The target was the bacterial SMI1-KNR4 cell-wall protein, with this sequence: MEDVIQYILETNGPDETPPELPDEQLLARIEKEHGIQLPAGLREFLLCVGDVERGRLEPVTVTDEDRHTYLPELMEIAWDQGVPRDLIVLCEDEGDFYLVGPDGAVVLWRCIGEGGLTEDRWESVWDWARDEWLRL

The starting design was an 89-residue minibinder: GKIEEIKEIKRRFFQAVRNINDERVEEVFEELYEILGEVSPELAEEFKELVKKYEPGDFEDVKVKRRVRRELHPLQKEALKKLEERLNQ

Folding the sequences together gives this model.
């Protein structure tokens, strides 16, 4: 976590307007309205860096329904692909999904080919953010 | 190879879907029509019928952009299914 936040503070994002940072009340409303339960690691990620854009991968956002990264929209797409209901989208990558499970680990879902979950795993959202999102 | 061709079609498709949020939506729709046509002529025609109801100025409205992305969900699912079928041939 600290290394991710330090990198973000030391670098600049794109010249575009970033999304807004969510608060706990918005996250609770999203959970209720869309029938999802955010794992604690994903909740913390959204509260801390849910307004941050960096690099090619674009993690989910919750503050702007217009963005292609909008978490409730991506959940609907993931469910249509057969993603289990207890896995929550962390990031979409060209139809593939990084998903957070109830244990807080991140796994990868492929949309074609063998399909479904691969053997890829990050032990936490912050491990994923360091090693896959930002590749520190 | 066959796998690389399918990966390129998938890449182009999802990049185009992301660009629906862009001000250049007409270019994006032309690109989507071409990409879907490479997957299936029926899907390209379904897309054409889907977007027929929208006027050029409608895409200044965020609700319209969101609706188009949602209306694309069945087409995305079917396109992925057809690409998967090509892998198994």

All structures and outcomes here came from computational prediction, not measurement, and real binding may differ.

The binder lay with helices 1 and 5 against a largely acidic surface. On helix 1, K10 and R18 formed salt bridges with target D96 and E58, respectively, while R11 and F14 rested against the target loop around E94. On helix 5, V62, R66 and R69 met target D66, E65 and E73, H73 lay on target I77, and L80 reached target C111 and I112. Each mutant was made from the working design, the best binder up to that point, and compared with it.

## Mutant 1: K10E

K10E probably left the binder holding the target far less tightly, according to the prediction. The lysine had paired with target D96 and lain against C111 and I112, whereas the mutant could not be placed reliably. A glutamate there would plausibly turn attraction to D96 into repulsion.

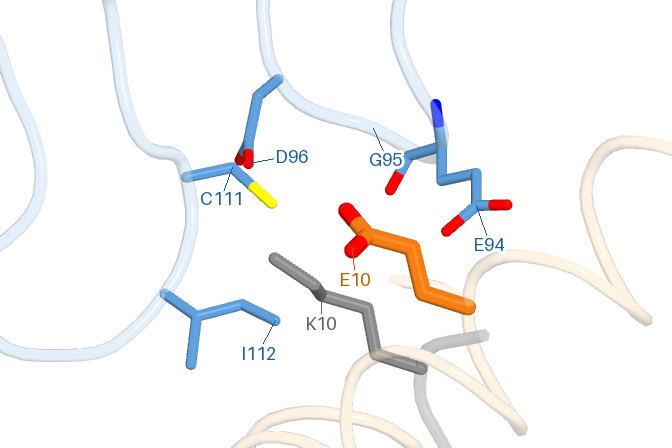
K10E near target D96, C111 and I112, with the old side chain gray, the new one orange and target residues blue. Dashes in these pictures mark polar contacts in a single prediction; the text goes by what most predictions agree on, which may be fewer bonds.

## Mutant 2: L80N

The main point about L80N was that it weakened the predicted interaction. Leucine had covered target C111 and I112, and no dependable binding arrangement emerged with asparagine. A polar amide was likely a poorer partner for those nonpolar side chains.

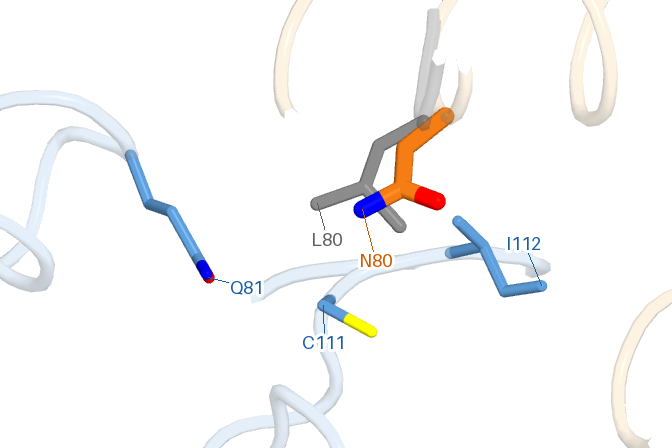
L80N overlaid on the earlier pose, near target C111 and I112.

## Mutant 3: F14K+R69Y

Predicted affinity for F14K+R69Y fell sharply. F14 had rested on target E94 and G95, while R69 had hydrogen-bonded to the target D66 backbone and paired with E73. The mutant's placement was uncertain. Lost aromatic packing, a lost salt bridge or both could have been responsible.

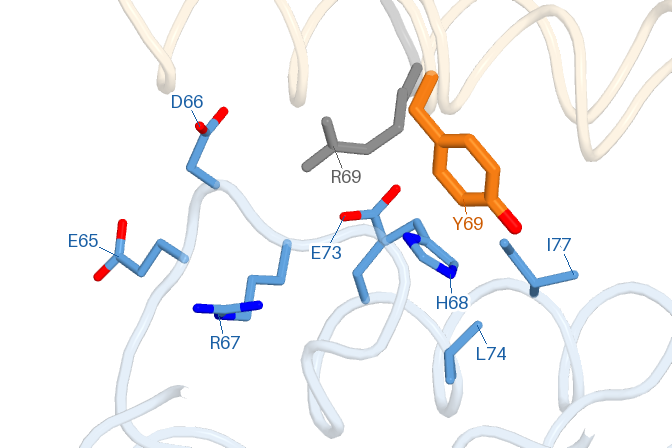
R69Y overlaid on the earlier pose, near target D66, H68 and E73.

## Mutant 4: F14M+E84R

F14M+E84R looked like a worse binder than the working design in the model. Methionine removed the ring beside target E94 and G95, and arginine reversed a charge that had only grazed target C111, I112 and G113. No clear complex emerged, and neither substitution could be singled out.

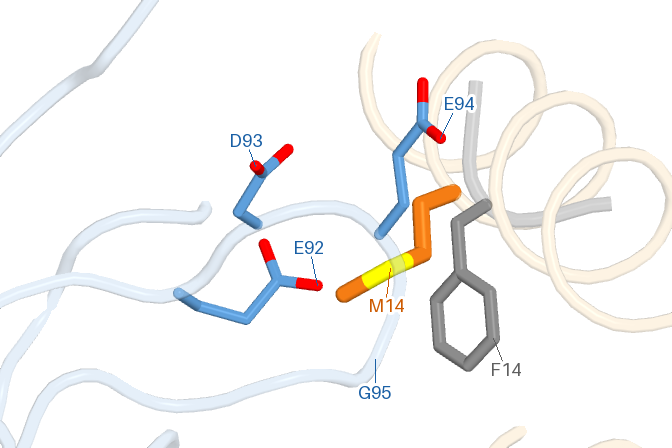
F14M overlaid on the earlier pose, near target E94 and G95.

## Mutant 5: R66D

R66D was expected to leave the binder less tightly bound. The arginine had lain against target E65 and formed a salt bridge with it. The mutant had no trustworthy placement, perhaps because aspartate set one acid against another.

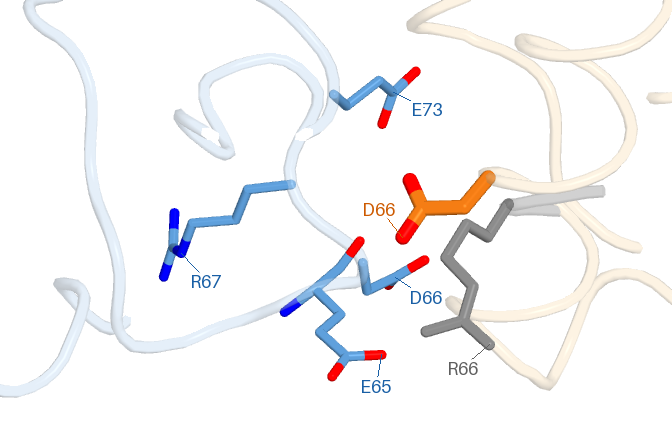
R66D overlaid on the earlier pose, near target E65 and E73.

## Mutant 6: P74N

The thing to know about P74N was that it strengthened the predicted interaction. The proline in helix 5 had made no consistent target contact, and asparagine only brushed target D80. Elsewhere, binder R66 gained packing against target Y70 and E73, and binder R69 against H68. Packing was lost between binder R11, R66 and L80 and target E94, E65 and C111, respectively.

Proline disrupts helical hydrogen bonding, so replacing it may have let the helix settle better. This mutant became the working design.

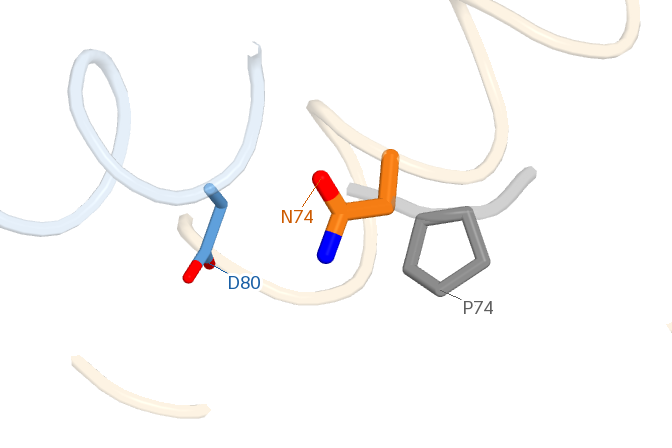
P74N near target D80, with the old binder overlaid on the new pose.

## Mutant 7: R66Q

Predicted affinity for R66Q dropped steeply. Arginine had paired with target E65 while lying against Y70 and E73, and the mutant found no well-defined position. Glutamine can hydrogen-bond but is neutral and shorter, which suggested that this site needed charge, reach or both.

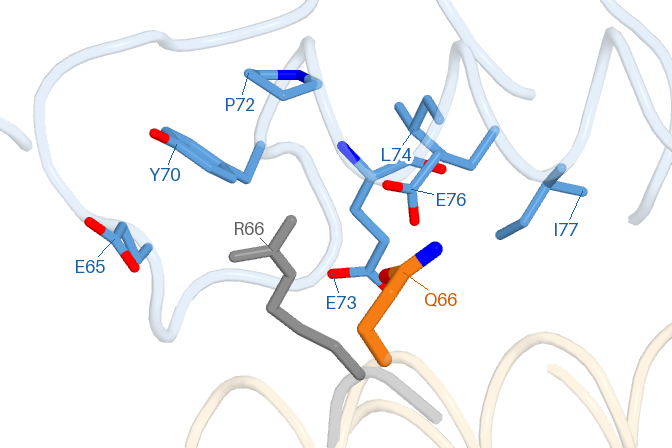
R66Q overlaid on the earlier pose, near target E65, Y70 and E73.

## Mutant 8: F14K

As modelled, F14K looked far worse than the working design. The ring had covered target E94 and G95, and the lysine version could not be positioned with confidence. Even beside acidic residues, a positive charge apparently could not replace a broad, flat packing surface.

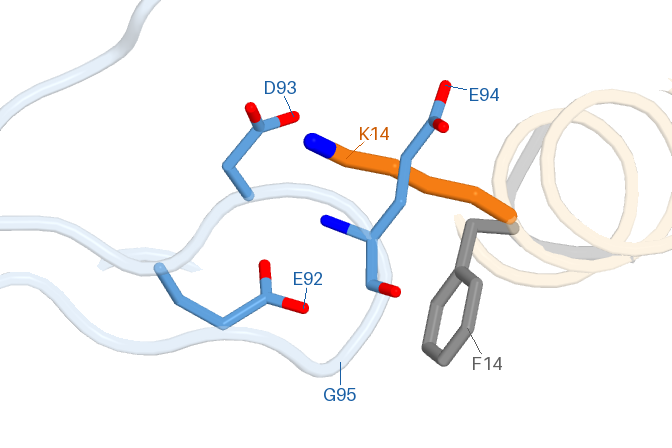
F14K overlaid on the earlier pose, near target E92, E94 and G95.

## Mutant 9: R11S

R11S probably left predicted binding about as tight as before. Arginine had only skimmed target E94, whereas serine hydrogen-bonded to it, and binder K10 lost its packing against target I112. These small changes may have cancelled out. The substitution was not kept.

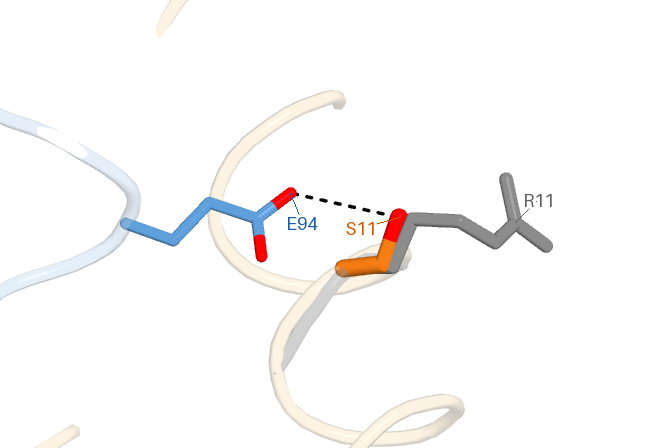
R11S beside target E94.

## Mutant 10: K65M+L80F

The key finding for K65M+L80F was a much weaker computed interaction. K65 had formed a salt bridge with target D66, while L80 by now made only glancing contact with target C111 and I112. The mutant's arrangement was unresolved. Either the missing charge or the bulkier ring might have hurt.

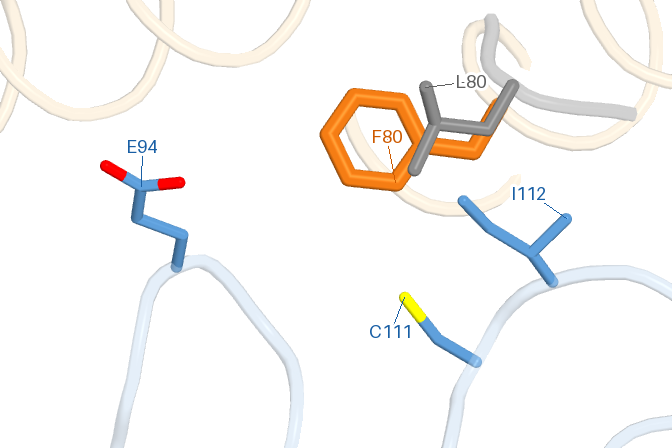
L80F overlaid on the earlier pose, near target C111 and I112.

## Mutant 11: R66Q+R67A

Predicted affinity for R66Q+R67A went down a long way. Binder R66 had engaged target E65, Y70 and E73, whereas binder R67 had no regular partner on the target. No reliable complex emerged. R66Q alone had already caused a large loss, and the added alanine did not rescue it.

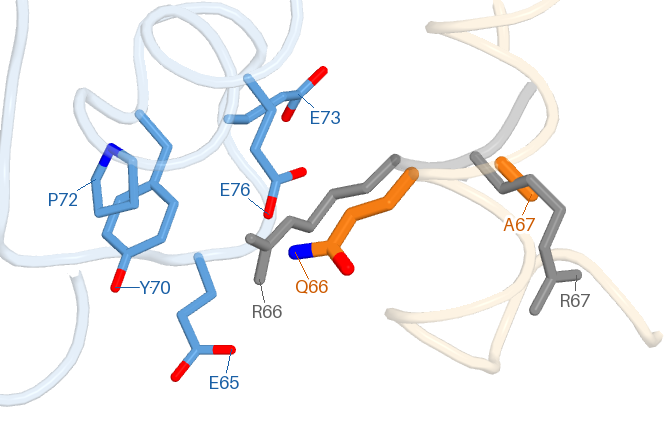
R66Q+R67A overlaid on the earlier pose, near target E65, Y70 and E73.

## Mutant 12: R18K+R70H

In the prediction, R18K+R70H looked like a far better binder than the working design. K18 preserved the arginine's salt bridge to target E58 and its packing against H68. R70 had paired with target E76 and D80 and rested on I77. H70 gave up those salt bridges, stayed on I77, and both packed against and hydrogen-bonded to D80.

Binder N74 also gained a hydrogen bond to target D80, and binder R69 one to the target D66 backbone. Binder F14 traded target G95 for E92, and binder K10 lost packing on target I112. The compact histidine may have seated helix 5 more snugly, but neither substitution was tested alone. Both were carried forward.

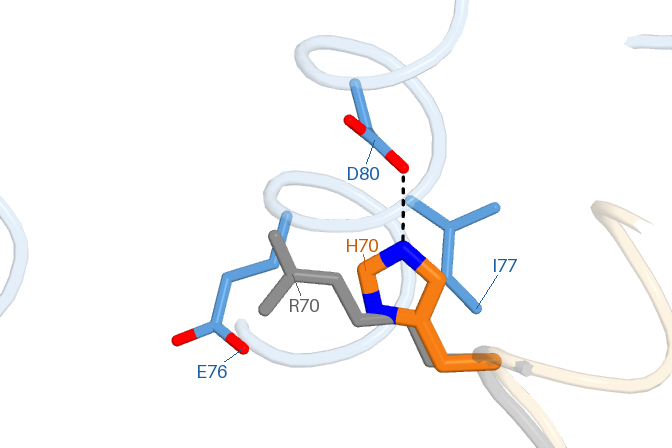
R70H beside target E76, I77 and D80.

## Mutant 13: F14R+N74Q

F14R+N74Q was predicted to leave the binder far less tightly bound. F14 had lain on target E92 and E94, and N74 had hydrogen-bonded to target D80. Where the mutant sat was unclear. The result echoed F14K, although the longer amide at position 74 might also have contributed.

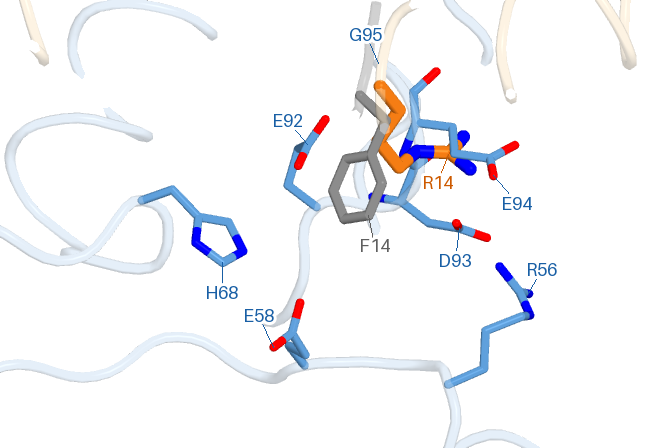
F14R overlaid on the earlier pose, near target E92 and E94.

## Mutant 14: R66Q

What mattered about R66Q in the updated working design was that it greatly weakened the predicted interaction. Arginine now formed salt bridges with both target E65 and E73, besides packing on Y70 and E73. Glutamine again gave no convincing placement, consistent with a need for a long, positive side chain.

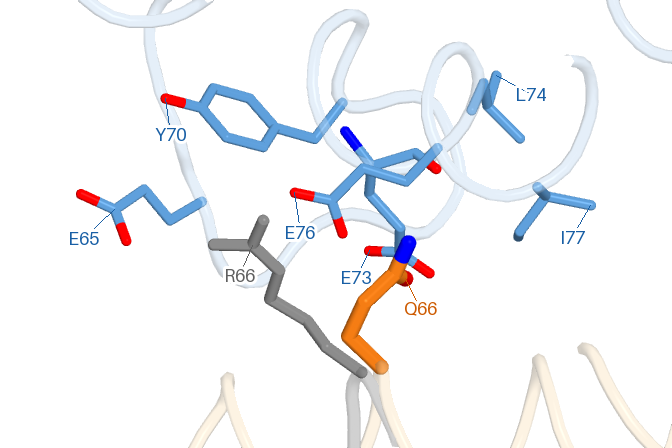
R66Q overlaid on the earlier pose, among target E65, Y70 and E73.

## Mutant 15: V62S

Predicted affinity for V62S fell heavily. Valine had packed against target E65 and D66. Serine kept the first contact and hydrogen-bonded to D66, but binder K77 and E84 lost their hydrogen bonds to the backbones of target Q81 and G113. Valine's branched bulk may have helped position the whole helix.

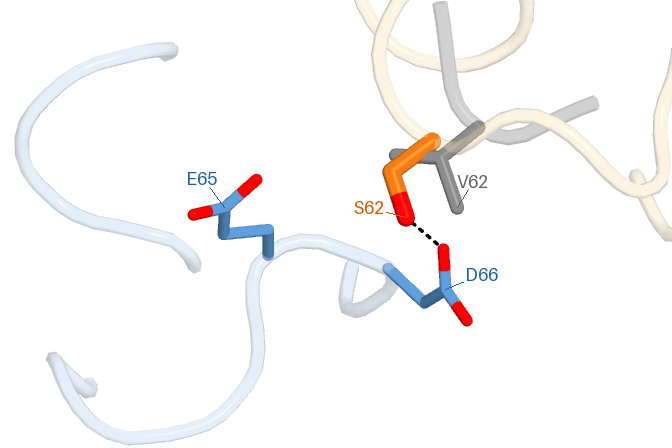
V62S beside target E65 and D66.

## Mutant 16: H73F

H73F looked, by computation, like a far worse binder than the working design. Histidine had rested on target I77 and hydrogen-bonded to E92. Phenylalanine packed against target I77, E92 and G95 and made a backbone hydrogen bond with Q81. Binder L80 gained packing on target I112, while binder R69 lost its bond to the target D66 backbone. The added contacts apparently did not compensate for leaving the E92 carboxylate beside a ring that could not hydrogen-bond to it.

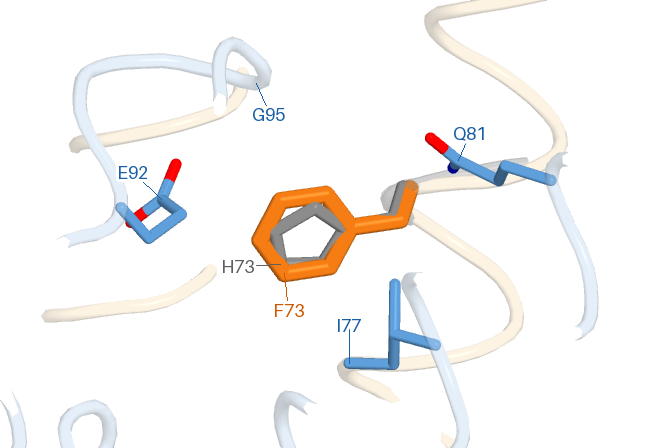
H73F among target I77, Q81, E92 and G95.

## The final design

The best design carried R18K+R70H+P74N. It was predicted to bind far better than the start, with a confidently modelled interface.

Its sequence was: GKIEEIKEIKRRFFQAVKNINDERVEEVFEELYEILGEVSPELAEEFKELVKKYEPGDFEDVKVKRRVRHELHNLQKEALKKLEERLNQ

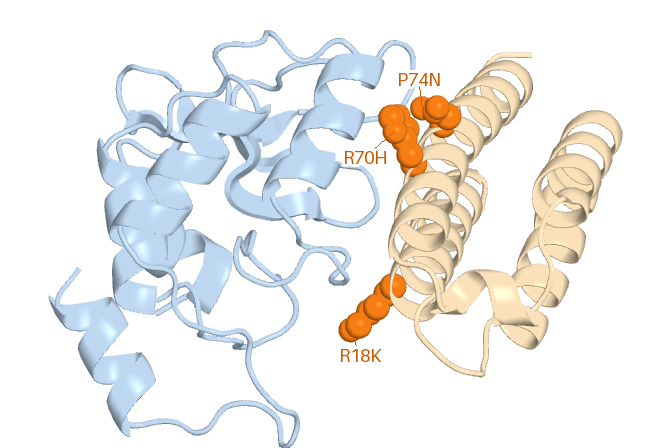
The final complex, with the target pale blue, the binder pale orange and the side chains changed by R18K+R70H+P74N as orange spheres.

## What the predictions favored

The predictions favored positive binder side chains facing the target's acids: K10 at D96, K18 at E58, K65 at D66, R66 at E65 and E73, and R69 at E73. The evidence was most direct for K10 and R66, where charge reversal hurt, as did neutral glutamine at 66.

Charge did not suit every site. The favored binder kept an aromatic ring at 14 against target E92 and E94, and a branched, nonpolar valine at 62. Along helix 5, it combined packing and hydrogen bonding through H70 and H73, around target I77, D80 and E92, with N74 also bonding to D80. Position 11 tolerated serine.

The changes to avoid, by these predictions, were an acid at binder position 10, loss of arginine at 66, a basic residue at 14, serine at 62, phenylalanine at 73, proline at 74 and asparagine at 80.